Substitutions in a minibinder against an actinomycete N-acetyltransferase

The binder covers a surface of an actinomycete N-acetyltransferase formed mainly by β-strands, where valines, a phenylalanine and a histidine are bordered by glutamates and arginines. The 73-residue minibinder meets it chiefly through helices 3 and 4 and the loop between them. All structures and binding effects described here are computed and await experimental confirmation.

Target sequence: MADTPQDTAGDGHVEVVDNPAERFYELRVDGEPAGVLVYESAGSRRVITHTVIQRGFQGRGLSGRLVRAALDDLRARHHTVTSYCEVVDRFIEAHPEYADLIDPEQPGAGHKGR

Starting binder sequence: QSLEEAAREVVKNPNVTEKEAEDMKKRVLREWKQDPNLSERNKRFLRAFEPIFLWFRARGLKDWSMVFSFLLQ

A model of the two together, with the target as the first chain:
Amino acid sequence: MADTPQDTAGDGHVEVVDNPAERFYELRVDGEPAGVLVYESAGSRRVITHTVIQRGFQGRGLSGRLVRAALDDLRARHHTVTSYCEVVDRFIEAHPEYADLIDPEQPGAGHKGR
Amino acid sequence: QSLEEAAREVVKNPNVTEKEAEDMKKRVLREWKQDPNLSERNKRFLRAFEPIFLWFRARGLKDWSMVFSFLLQ
Repeated sequence: MADTPQDTAGDGHVEVVDNPAERFYELRVDGEPAGVLVYESAGSRRVITHTVIQRGFQGRGLSGRLVRAALDDLRARHHTVTSYCEVVDRFIEAHPEYADLIDPEQPGAGHKGR
Repeated sequence: QSLEEAAREVVKNPNVTEKEAEDMKKRVLREWKQDPNLSERNKRFLRAFEPIFLWFRARGLKDWSMVFSFLLQ
């Protein structure tokens, strides 16, 4: 049992794919749609507004995996982020190495009460 | 029934159908488009609403109440 380099917790193969036509990153588990991270494009800036994980896929750390994959892809494409998404804000708070993606002129600032 | 009350009922219902979700979406879009004081947060929500709704439809997802849960919080 010591040799299992398991893809996360027996969840199967996790794949995150950018879909610019539909304006989201989509997370799939073994080909099954499990969640989306929704954005709008403003030039090289991506305005992230929502992250949704389907109820049957919750509780497996998939929102963190989706956010991480999206932010890694945005960094590789030299895009900045405006965040109005609480899920993304909490992720960056926990992983401050992603804070440099936040657009200095349009950072967002959370979504409630604004 | 106010929009907030209707949204709260949709979110609480584990058996929301696609038709009910579509009717609620149309109501949200109509009422918020007519609000001259719509907040920037709500404008951003309106723009994100359509991709999430279409994702549920295009992928055959069934838990339609999840499309609306953040309207209330």

Each step is compared with the parent, the best design up to that point. Residues belong to the binder unless assigned to the target.

1. Consider Ser65→Tyr/Gln73→Asn. Ser65, in helix 4, grazes target Arg55, and the terminal Gln73 has no stable contact. Relative to the parent, predicted affinity is sharply lowered. The variant cannot be placed reliably on the target, so contacts offer no explanation, although tyrosine may be too bulky for the serine site.

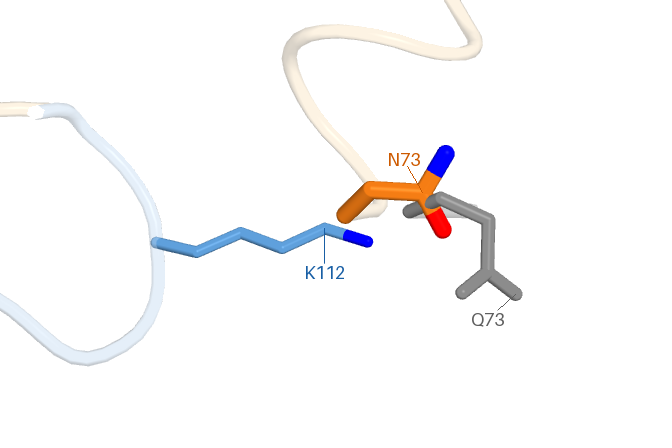
Gln73→Asn near target Lys112, with the variant overlaid on the parent's pose, the old side chain in gray, the new in orange and the target residue in blue. In every panel, a dashed line is a polar contact in that particular model; some don't hold up in repeat predictions, and the text doesn't count them.

2. Phe70→Val shrinks a helix 4 residue resting against target His50. The substitution leaves a stronger predicted binder, which becomes the parent. Valine keeps the histidine contact, suggesting that a smaller aliphatic group fits here more easily than a ring. Elsewhere, Val11 gains a backbone hydrogen bond to target Arg55, and Arg59 loses its salt bridge to target Glu22.

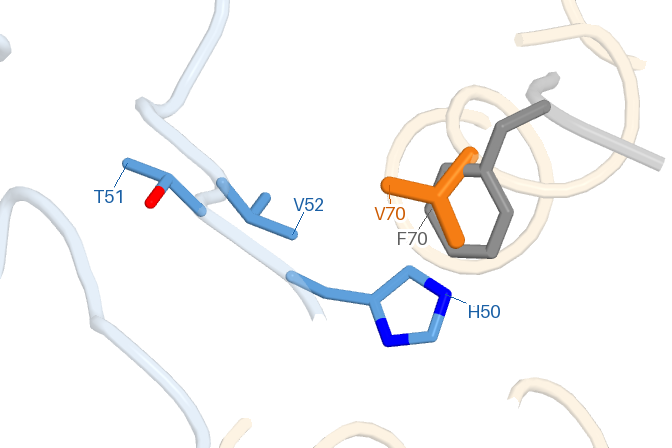
Phe70→Val beside target His50, Thr51 and Val52.

3. Leu54→Met/Ser65→Asp alters a helix 3 leucine that brushes target Glu22 and a serine now hydrogen-bonded to target Arg55. Swapping in the pair is expected to weaken binding, and the parent stands. Asp65 forms a salt bridge with that arginine, but Met54 has no persistent contact and the Val11 hydrogen bond disappears. An exposed charge pair may add little over the bond it replaces.

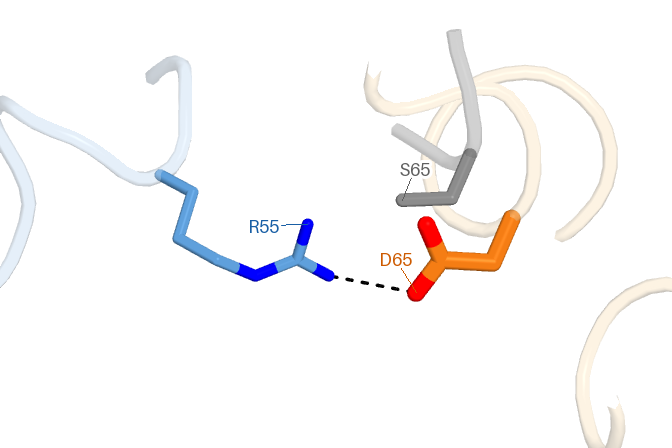
Ser65→Asp beside target Arg55.

4. Leu54→Pro/Leu61→Glu changes the same leucine near target Glu22 and a loop leucine lying against target Pro33 and Gln54. In the model, the pair seems to hurt binding and is dropped. Neither new residue holds a target contact, and Arg59 loses its salt bridge to target Glu26. Proline may distort helix 3, while glutamate is a poor replacement for nonpolar packing.

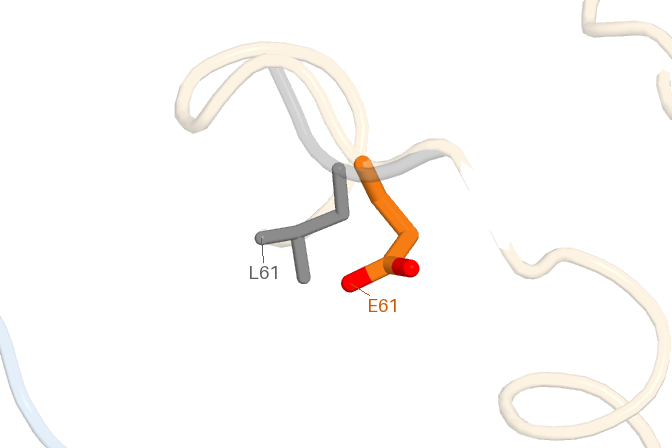
Leu61→Glu, with the parent overlaid on the variant's pose and no target residue near enough to draw.

5. Consider Pro14→Ala/Met66→Arg. Pro14, in a loop, lightly touches target Arg55, against which Met66 of helix 4 packs. Computed affinity falls far below the parent's, and no reliable bound arrangement emerges. Placing a positive charge beside the target arginine is a plausible cause, though the proline change may contribute.

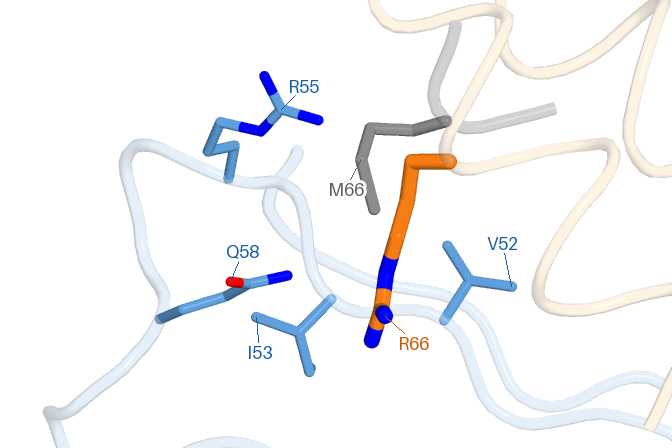
Met66→Arg with target Val52, Ile53, Arg55 and Gln58.

6. Ile52→His/Leu61→Phe replaces a helix 3 isoleucine touching target Val38 and the leucine on target Pro33 and Gln54. The pair leaves a much weaker predicted binder and is set aside. Its position on the target is uncertain. A polar ring may suit the valine surface poorly, or phenylalanine may crowd the loop.

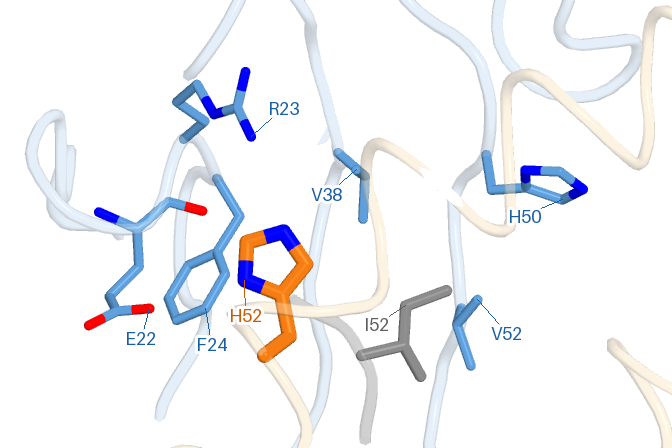
Ile52→His with target Phe24, Val38, His50 and Val52.

7. Trp55→Phe/Asp63→Glu modifies helix 3 and the following loop. Trp55 covers target Phe24, Pro33 through Val36 and Gln54 and hydrogen-bonds to target Glu26, while Asp63 pairs with target Arg55. Swapping in both gives weaker modelled binding, so the parent remains. Glu63 keeps the salt bridge, but Phe55 lacks the hydrogen bond and misses target Ala34 and Gln54. Ser65 also loses its bond to target Arg55, so the cost could arise at either site.

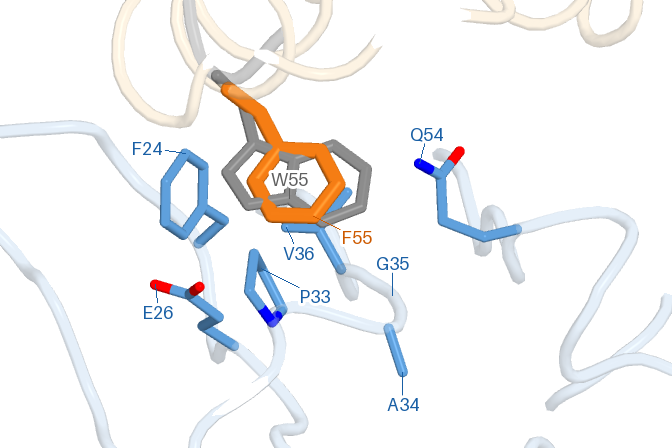
Trp55→Phe with target Phe24, Glu26, Pro33 through Val36 and Gln54.

8. Val70→Leu lengthens the side chain on target His50. By prediction it seems binding-neutral, and valine stays. Leucine also reaches target Val52, while the Val11 hydrogen bond is lost. Either aliphatic residue apparently serves here, and the extra contact brings no net advantage.

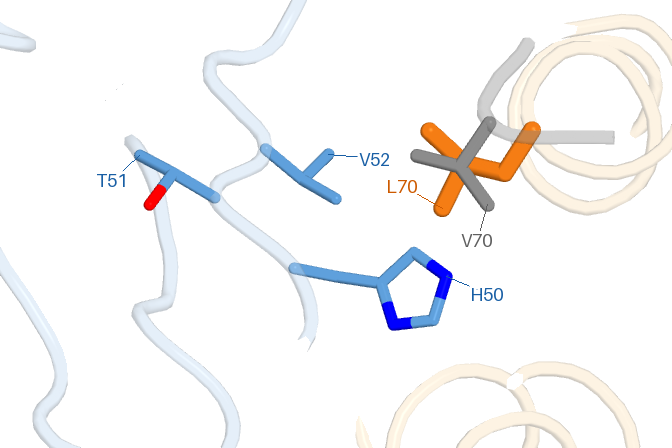
Val70→Leu beside target His50, Thr51 and Val52.

9. Consider Arg47→Asn/Leu61→Thr. Arg47, in helix 3, makes a salt bridge to target Glu40 and a backbone hydrogen bond to target Arg23; Leu61 rests on target Pro33 and Gln54. Predicted affinity is greatly lowered relative to the parent. Asn47 keeps the backbone bond but trades the salt bridge for a hydrogen bond, and Thr61 disengages from the target. Lost charge pairing and lost loop packing may both matter.

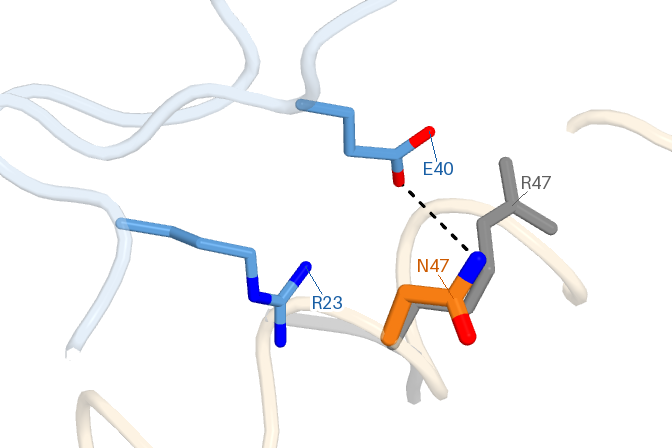
Arg47→Asn beside target Arg23 and Glu40.

10. Pro51→Thr/Gln73→Ile replaces a helix 3 proline against target Arg23 and a glutamine that skims target Glu86. The pair leaves a stronger binder in the model and is carried forward. Thr51 lies against target Phe24 and Val38, Ile73 has no stable contact, and Arg44 leaves target Tyr84 to pair with target Glu40. Better strand coverage and a more regular helix could explain the gain, although neither substitution is tested alone.

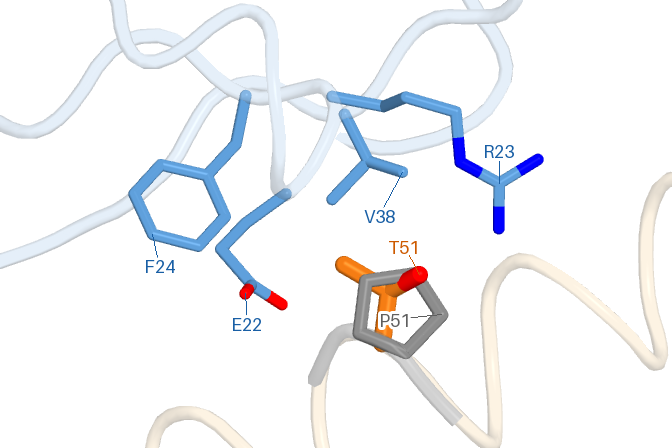
Pro51→Thr with target Glu22, Arg23, Phe24 and Val38.

11. Phe45→Arg/Leu54→Lys adds positive charge to helix 3. Phe45 contacts target Thr49, His50 and Tyr84, whereas Leu54 now has no lasting contact. Swapping in the pair is predicted to strengthen binding, and the variant becomes the parent. Lys54 forms a salt bridge with target Glu22. Arg45 only grazes target His50, but Arg44 shifts from target Glu40 onto target Thr49 and Tyr84. The new charge pair may help while Arg44 compensates for the missing ring.

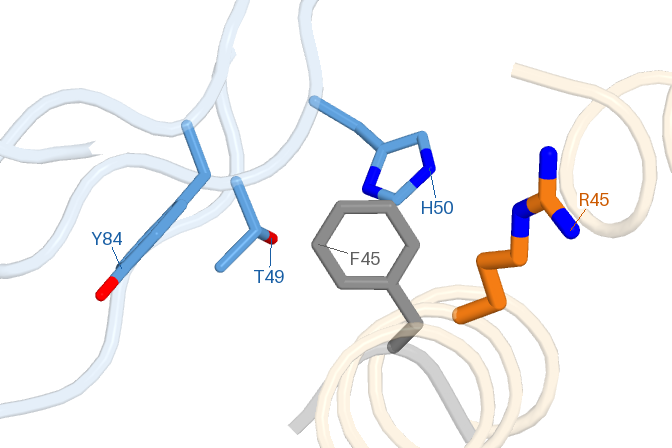
Phe45→Arg with target Thr49, His50 and Tyr84.

12. Ala48→Val/Ile52→Tyr enlarges two helix 3 residues, the first against target His50 and the second against target Val36, Val38 and Val52. In the model, the pair seems to hurt binding badly and is discarded. Both keep those contacts, and Tyr52 adds a hydrogen bond to target His50, but Val70 loses its backbone bond to that histidine. The added bulk may displace neighboring parts of the interface.

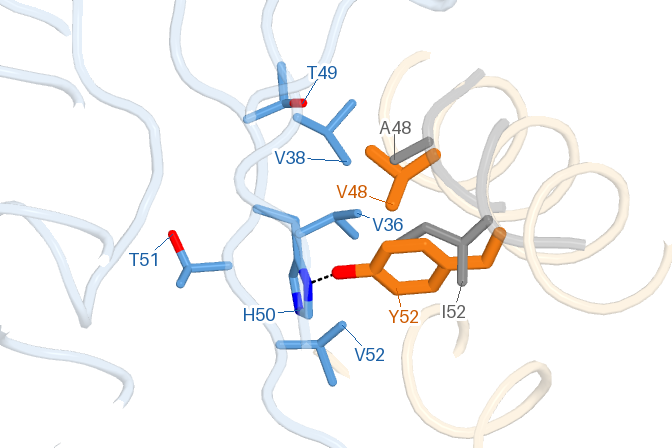
Ala48→Val/Ile52→Tyr with target Val36, Val38 and Thr49 through Val52.

13. Consider Arg59→Asn. This helix 3 arginine pairs with target Glu26 and touches target Pro33, but sits near the like charge of target Arg28. Predicted affinity is neither appreciably raised nor lowered, and the parent is kept. Asn59 retains the proline contact and hydrogen-bonds to target Arg28. That bond and the relief of repulsion may offset the lost salt bridge.

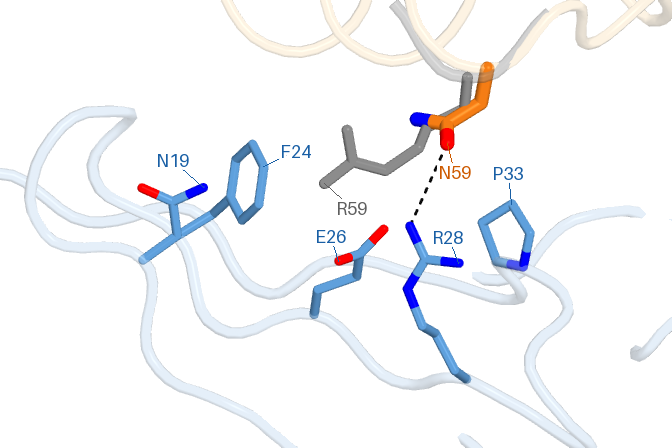
Arg59→Asn with target Glu26, Arg28 and Pro33.

14. Trp55→Leu/Met66→Phe shrinks one side chain and enlarges another. Trp55 spans target Phe24, Pro33, Gly35 and Val36 and bonds to target Glu26; Met66 now lies along target Val52, Ile53 and Gln54. The pair leaves an about equally good predicted binder and is not adopted. Leu55 retains only target Phe24 and Val36, while Phe66 keeps the methionine's contacts and adds target Arg55. A gain at one site may balance a loss at the other.

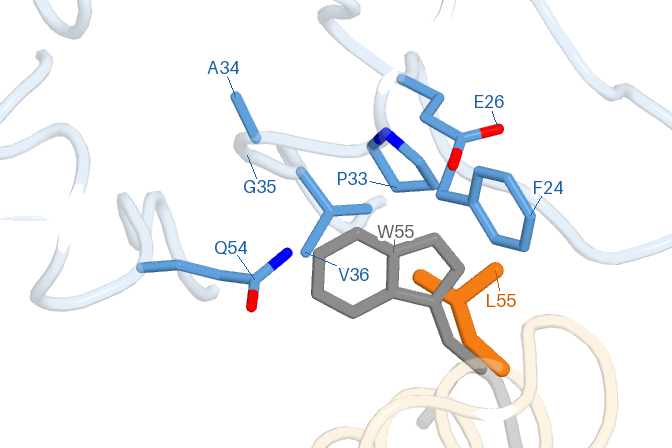
Trp55→Leu with target Phe24, Glu26, Pro33 through Val36 and Gln54.

15. Ala48→His/Met66→Gln replaces the alanine on target His50 and the methionine along target Val52 through Gln54. Swapping in these residues is expected to leave a far weaker binder, and the parent stands. His48 hydrogen-bonds to target Glu40 and Thr49, and Gln66 to the backbone of target Ile53 and Arg55. These bonds may not repay the cost of crowding position 48, shielding polar groups from water and losing the methionine's contact with target Val52.

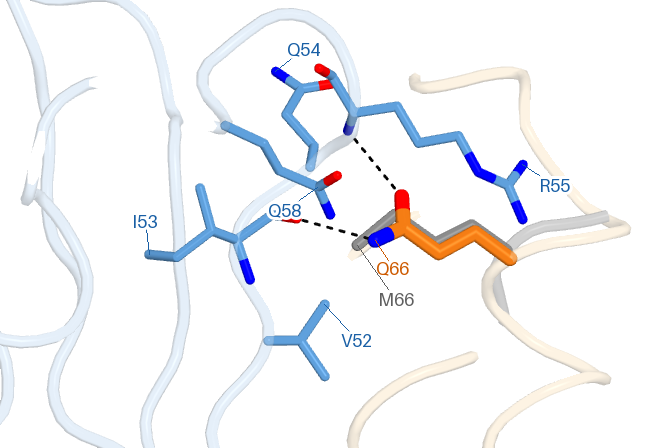
Met66→Gln with target Val52 through Arg55 and Gln58.

16. Thr51→Ile/Ile52→Val changes the threonine on target Phe24 and Val38 and the isoleucine on target Val36, Val38 and Val52. By computation the pair seems binding-neutral, and it is not retained. Ile51 additionally reaches target Arg23, whereas Val52 only brushes the three target valines. The two shifts in packing may cancel.

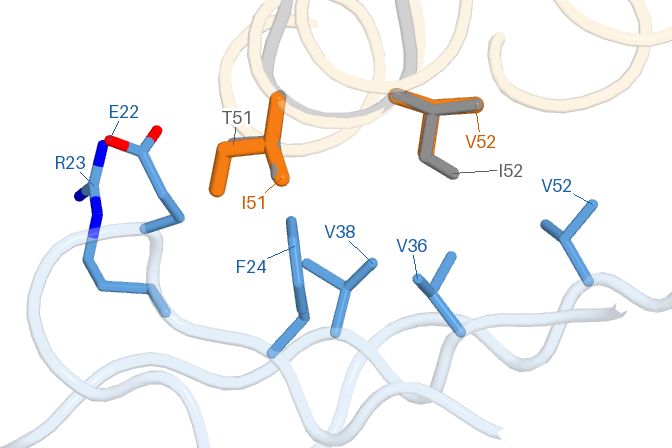
Thr51→Ile/Ile52→Val with target Arg23, Phe24, Val36, Val38 and Val52.

17. Consider Arg59→His/Ile73→Ser. Arg59 contacts target Glu26 and Pro33 near target Arg28, and Ile73 now rests on target His50 with a backbone hydrogen bond. Modelled affinity is essentially unchanged, so the parent remains. His59 hydrogen-bonds to the glutamate and keeps the proline contact, while Ser73 hydrogen-bonds to target His50. Both sites apparently accept alternative polar contacts.

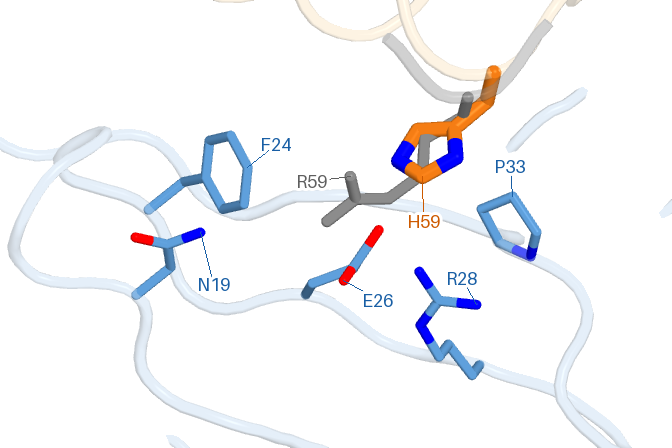
Arg59→His with target Glu26, Arg28 and Pro33.

The best design overall is that of step 11. It carries Phe45→Arg/Pro51→Thr/Leu54→Lys/Phe70→Val/Gln73→Ile and is predicted to bind far better than the starting sequence.

Final binder sequence: QSLEEAAREVVKNPNVTEKEAEDMKKRVLREWKQDPNLSERNKRRLRAFETIFKWFRARGLKDWSMVFSVLLI

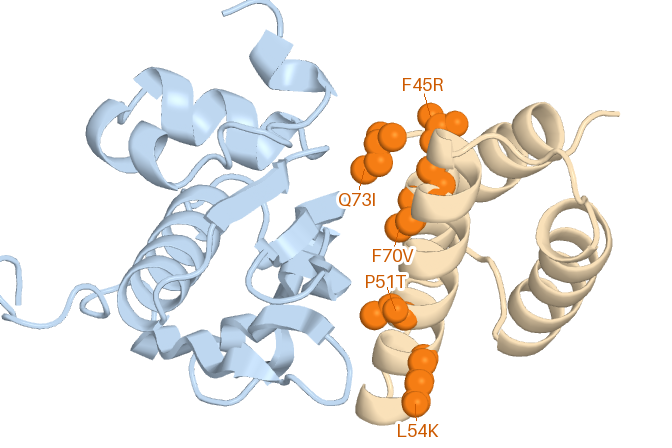
The final complex, with the target in pale blue, the binder in pale orange and side chains that differ from the start as orange spheres.

The predictions favor a closely fitted, largely nonpolar center on the target's strands. Small Ala48 and valine or leucine at position 70 meet target His50, threonine or isoleucine at position 51 covers target Phe24 and Val38, and an aliphatic residue at position 52 faces the target valines. Trp55, Leu61 and Met66 extend this surface, with Leu55 and Phe66 together a comparable alternative. Around it, the favored design pairs Arg47 with target Glu40, Lys54 with target Glu22, and Asp63 and Ser65 with target Arg55. Positions 59 and 73 appear more permissive.

The predictions disfavor variants with larger residues at binder position 48, polar rings at 52, proline at 54, charged or polar side chains at 66, or the tested replacements of Arg47, Leu61 and Ser65. These preferences are inferred from paired substitutions, since only positions 59 and 70 are varied alone. On this surface, added hydrogen bonds do not appear to make up for side chains of unsuitable size or polarity.